# Substitutions in a nanobody against a META domain-containing protein

The target was a META domain-containing protein from an unclassified Pseudoalteromonas.

Target sequence: MRKNLILAMVLITGLTACAAQDQRTADALKFQHWYLTSIDGQAVKTDNTYVGFIDALQLNGHTGCNHFFASSKVEEQRLQVTNLGMTYRVCEGEVQRNESALLSTLKSSPLLQMDKETLTLTGAHTLTFVVGVAPGT

Starting nanobody, numbered sequentially: QVQLQESGGGLVQAGGSLRLSCAASGSISSLDYVGWYRQAPGKQRELVAVILDSSIFYADSVKGRFTISRDNAKNTVYLQMDSLRPEDTAVYYCNANLKGSPFAEYWGQGTQVTVSS

All structures and substitution effects were inferred by computation, not measured.

## Step 1: Tyr33Phe

Binder Tyr33, in CDR1, packed against target His67 and Phe69. With the starting design as the baseline, Tyr33Phe sharply lowered predicted affinity. No reliable pose emerged, so the cost of removing the hydroxyl went unexplained.

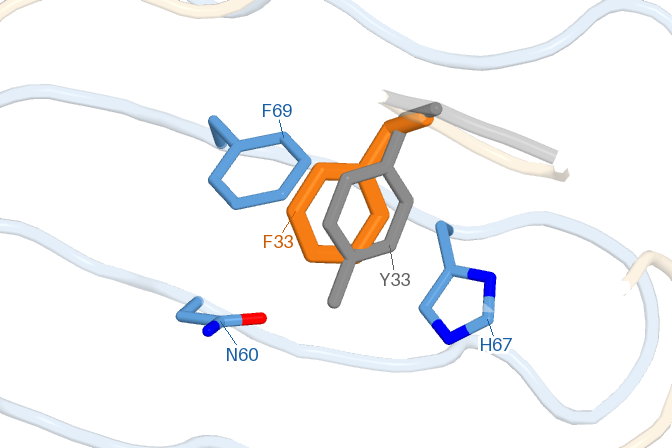
Tyr33Phe overlaid on the earlier pose near Asn60, His67 and Phe69, with the old side chain gray, the new one orange and target residues blue. Only one of the repeated predictions is pictured each time, with dashes for its possible hydrogen bonds; the discussion ignores those that don't recur across predictions.

## Step 2: Tyr33Ile

The same tyrosine was replaced with isoleucine. Introducing Tyr33Ile greatly decreased predicted affinity. The binder could not be placed confidently; a β-branched side chain may fit poorly against target His67 and Phe69.

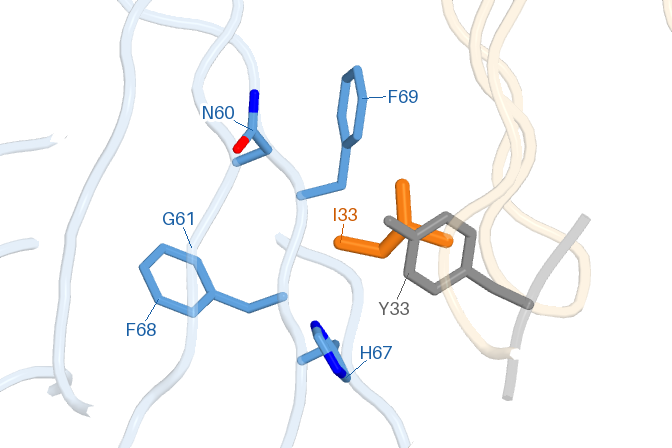
Tyr33Ile near target Asn60, His67 and Phe69.

## Step 3: Lys99Arg

Binder Lys99, in CDR3, grazed target Arg89. The predicted interface with Lys99Arg was about as good as that of the working design. Arginine made no consistent contact, suggesting a peripheral position, and was not retained.

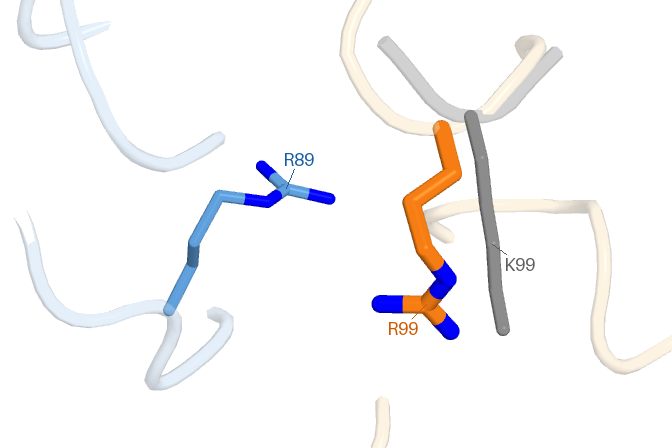
Lys99Arg near target Arg89.

## Step 4: Phe57Trp and Phe103Leu

Binder Phe57, in CDR2, lay against target Phe69 and Ala70, and Phe103, in CDR3, against Tyr35, Asn48, Tyr50 and Pro135. Together, the substitutions raised predicted affinity, and both entered the working design.

Trp57 kept the old contacts, reached Asn83 and hydrogen-bonded to its backbone. Leu103 retained only Tyr50 and Pro135. The larger indole, with its NH donor, plausibly helped, but neither substitution was tested alone.

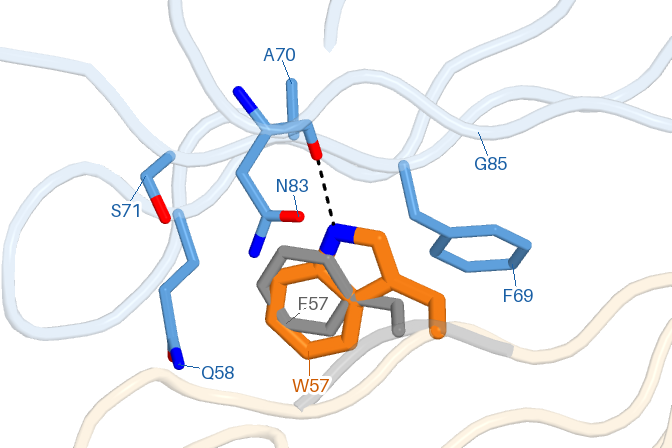
Phe57Trp near target Phe69, Ala70 and Asn83.

## Step 5: Asp53Glu

Binder Asp53, in CDR2, rested on target Thr87. Introducing Asp53Glu left predicted affinity essentially unchanged. Glu53 only brushed Tyr88, while binder Asp32 picked up contact with Thr87, perhaps compensating. Aspartate was kept.

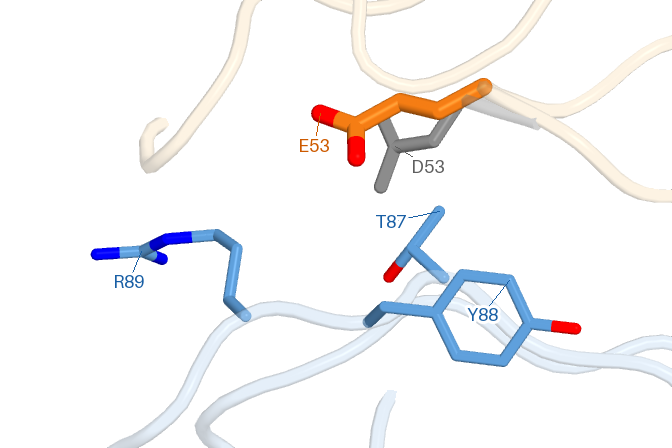
Asp53Glu near target Thr87, Tyr88 and Arg89.

## Step 6: Trp57Ser

Binder Trp57 covered target Phe69, Ala70 and Asn83 and bonded to the Asn83 backbone. The modelled interface with Trp57Ser was far worse than that of the working design. No dependable pose remained, probably because serine was too small to cover this surface.

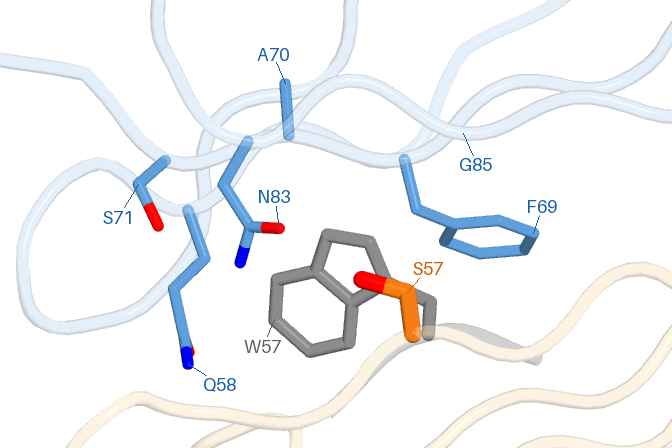
Trp57Ser overlaid on the earlier pose near target Phe69, Ala70 and Asn83.

## Step 7: Tyr33Ser and Leu52Val

Binder Tyr33 contacted target His67 and Phe69, while Leu52, in CDR2, contacted Phe69, Met86 and Thr87. The pair lowered predicted affinity far below baseline and left the pose uncertain. Both shortened side chains around Phe69, so either could have removed needed packing.

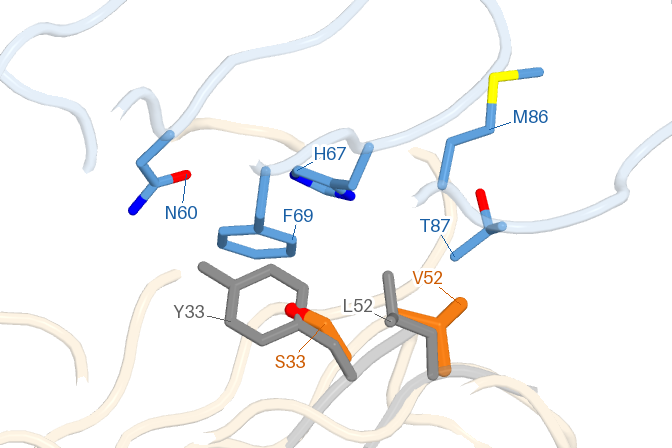
Tyr33Ser and Leu52Val overlaid on the earlier pose near target His67, Phe69, Met86 and Thr87.

## Step 8: Tyr33Met and Lys99Gln

Binder Tyr33 sat against target His67 and Phe69, and Lys99 lightly touched Arg89. Introducing methionine and glutamine strongly decreased expected affinity, with no well-defined pose. Earlier steps made position 33 the likelier cause, although the effects were not separated.

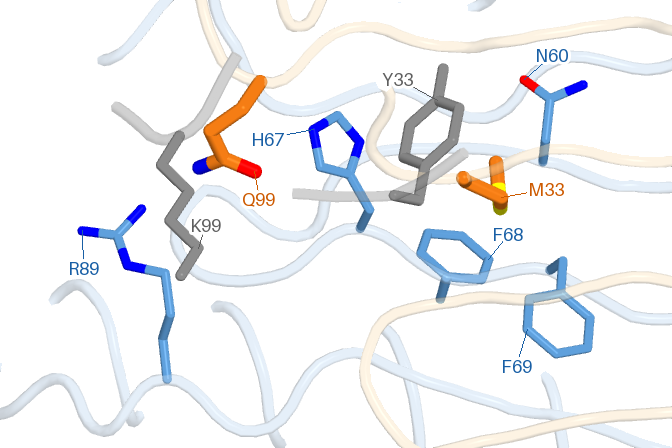
Tyr33Met and Lys99Gln near target His67, Phe69 and Arg89.

## Step 9: Ser55Val and Trp57His

In CDR2, Ser55 hydrogen-bonded to the backbone of target Met86, and Trp57 spanned Phe69, Ala70 and Asn83. The predicted interface with both substitutions was much poorer than that of the working design. No reliable pose was found. Valine lacks the hydroxyl and histidine offers less surface than tryptophan; either may have mattered.

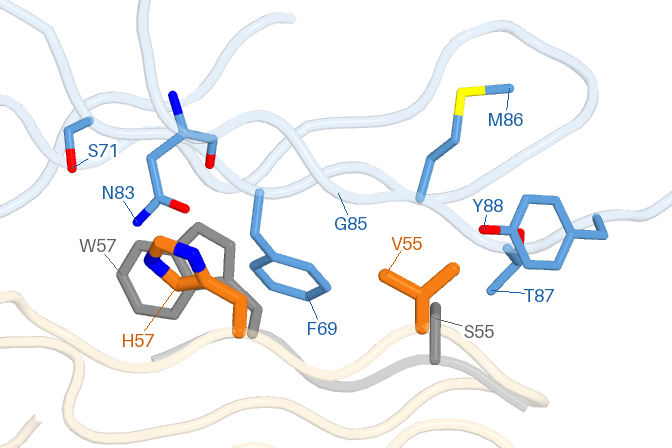
Ser55Val and Trp57His overlaid on the earlier pose near target Phe69, Asn83 and Met86.

## Step 10: Asp53Leu and Leu103Met

Binder Asp53 touched target Thr87, and Leu103 touched Tyr50 and Pro135. Relative to the working design, these substitutions markedly lowered predicted affinity. The binder's placement became uncertain, and the former contacts did not reveal which was responsible.

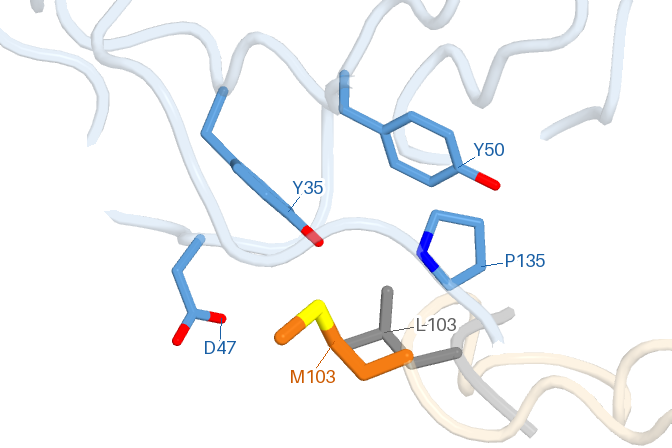
Leu103Met near target Tyr35, Tyr50 and Pro135.

## Step 11: Ser55Phe

Binder Ser55 formed a hydrogen bond to the target's Met86 backbone. Introducing Ser55Phe increased predicted affinity, and it was carried forward.

Phe55 packed against Phe69 and the loop from Gly85 to Tyr88, a broad contact that apparently outweighed the lost bond. Elsewhere, binder Tyr33 gained a hydrogen bond to target Asn60, and binder Arg45 gained packing and a backbone hydrogen bond with target Asp55. Binder Asp32 lost its packing on His67, Tyr37 its bond to Asn60, and Gln44 its contact with Phe31.

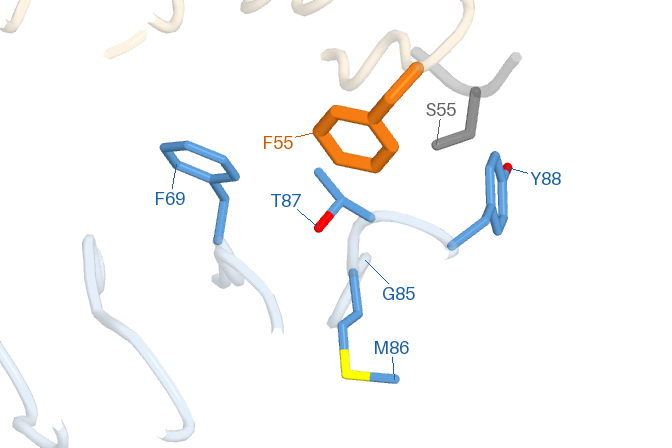
Ser55Phe near target Phe69 and Gly85 to Tyr88.

## Step 12: Leu52Gln and Pro102Ile

Binder Leu52 now lay on target Thr87, and Pro102, in CDR3, on Tyr50. The computed interface with both substitutions was far worse than that of the working design.

Gln52 kept the Thr87 contact and added a hydrogen bond, but Ile102 only skimmed Asn48 and His62. Binder Trp57 lost a bond to the Phe69 backbone, and Leu103 lost contact with target His33. Removing proline may have loosened CDR3, though glutamine could also have contributed.

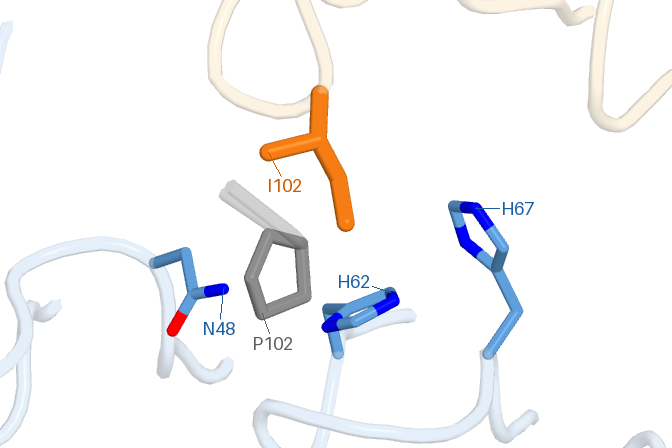
Pro102Ile near target Asn48, His62 and His67, with the old binder overlaid on the new pose.

## Step 13: Leu52Tyr

Binder Leu52, against target Thr87, was next changed alone. Leu52Tyr lowered predicted affinity far below baseline. Tyrosine reached His67 as well as Thr87, but binder Asp32 lost its hydrogen bond to His67 and Phe55 its contact with Tyr88. The larger ring may have displaced its neighbors.

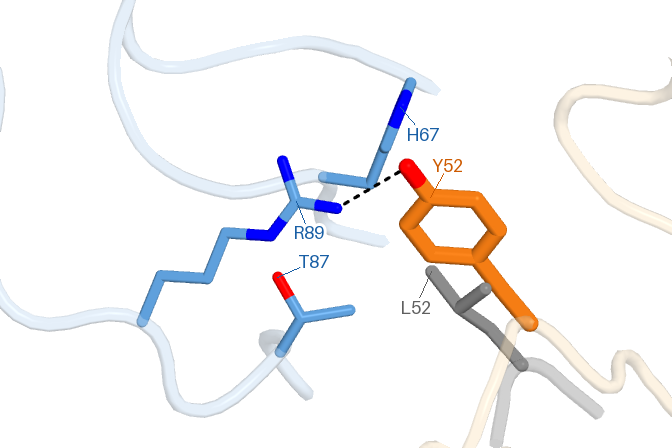
Leu52Tyr near target His67, Thr87 and Arg89.

## Step 14: Tyr33Leu

Binder Tyr33 now hydrogen-bonded to target Asn60 while packing against His67 and Phe69. Introducing Tyr33Leu increased predicted affinity, and it joined the working design.

Leu33 kept the packing without the hydrogen bond. Binder Asp32 lost its bond to His67, Tyr37 its contact with Ile54, and Leu103 its contact with target His33. These losses did not explain the gain. Leucine's shape may have suited the site, but phenylalanine, isoleucine, serine and methionine had all been tried before Phe55 was present, so context may also have mattered.

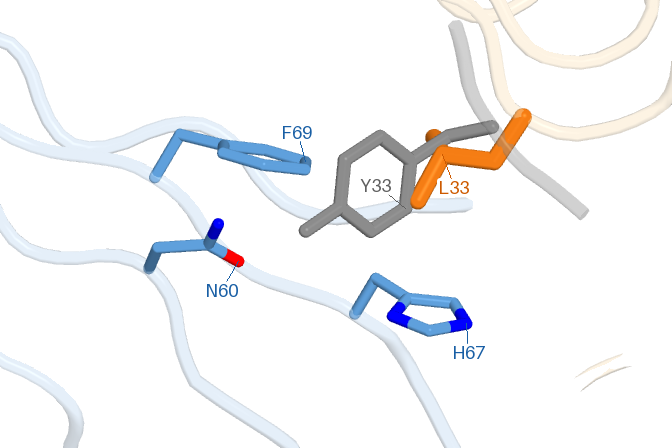
Tyr33Leu near target Asn60, His67 and Phe69.

## Step 15: Phe55Asn and Leu103Gln

Binder Phe55 covered target Phe69 and Gly85 to Tyr88, whereas Leu103 only grazed Pro135 and Gly136. The predicted interface with both substitutions was much worse than that of the working design. No confident placement emerged. Losing the extensively packed ring was the likelier cause, though it was not isolated.

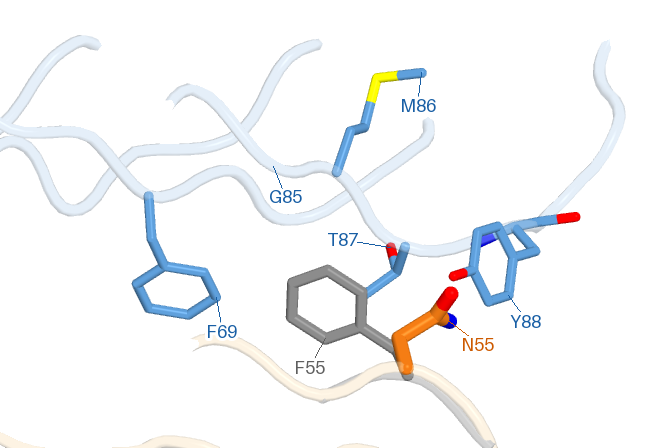
Phe55Asn overlaid on the earlier pose near target Phe69 and Gly85 to Tyr88.

## Step 16: Phe55Tyr and Tyr58Pro

Binder Phe55 occupied that same patch, and the backbone of Tyr58, in CDR2, hydrogen-bonded to target Asn83. Against the working design, the pair sharply lowered predicted affinity.

Tyr55 preserved the packing and added bonds to the Gly85 and Met86 backbones, while Pro58 kept the Asn83 bond. The contacts therefore left the decline unexplained. Proline may have strained the binder's strand, or the added hydroxyl may have been costly to bury.

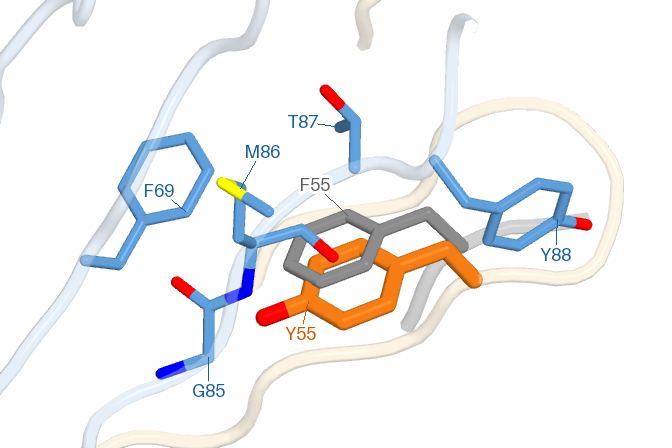
Phe55Tyr near target Phe69 and Gly85 to Tyr88.

## Step 17: Ser54Trp

Binder Ser54, in CDR2, made slight contact with target Tyr88. Introducing Ser54Trp decreased predicted affinity, and serine was kept. Tryptophan packed against Tyr88, so contacts alone did not account for the loss; this loop position may accommodate bulk poorly.

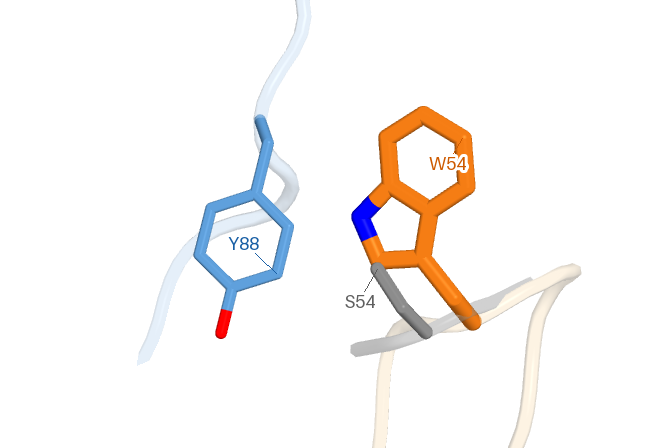
Ser54Trp near target Tyr88.

## Final design

The best design came from step 14 and carried Tyr33Leu, Ser55Phe, Phe57Trp and Phe103Leu. Its interface was modelled with confidence, and its predicted affinity was far above that of the starting nanobody.

Final sequence: QVQLQESGGGLVQAGGSLRLSCAASGSISSLDLVGWYRQAPGKQRELVAVILDSFIWYADSVKGRFTISRDNAKNTVYLQMDSLRPEDTAVYYCNANLKGSPLAEYWGQGTQVTVSS

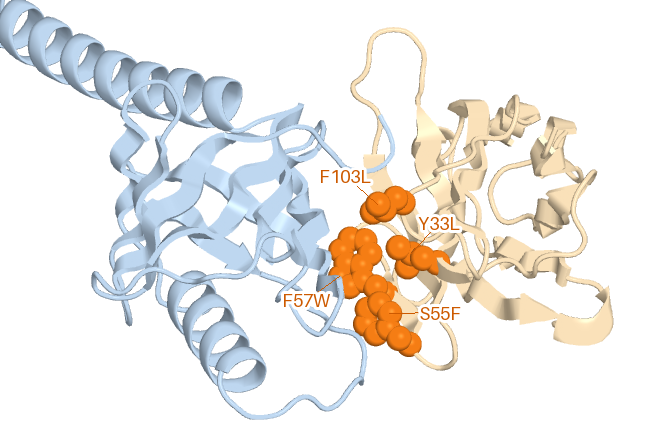
The final complex, with the target pale blue, the binder pale orange and the substituted side chains as orange spheres.

## What the predictions favored

The predictions favored hydrophobic packing around target Phe69, supplied by binder Leu33, Leu47, Val50, Phe55 and Trp57. Position 55 did best with phenylalanine spanning Gly85 to Tyr88, and position 57 with tryptophan reaching Ala70 and Asn83 and bonding to the target backbone. With those rings present, leucine was preferred to tyrosine at position 33, against His67. Leucine remained the best residue tried at position 52, against Thr87.

Polar contacts surrounded this core. The backbones of binder Arg45 and Leu47 bonded to target Asp55 and Gln58, respectively, while the binder's Tyr58 backbone, Asp60 and Lys63 bonded to Asn83. Positions 53 and 99 tolerated charge-preserving substitutions without benefit.

The predictions disfavored serine at position 57, bulky aromatics at 52 and 54, and phenylalanine or isoleucine at 33 in the starting context. Designs that introduced Pro58 or replaced Pro102 or Leu103 also fared poorly, although each carried a second substitution. Additional hydrogen bonds or contacts did not by themselves ensure a better predicted interface.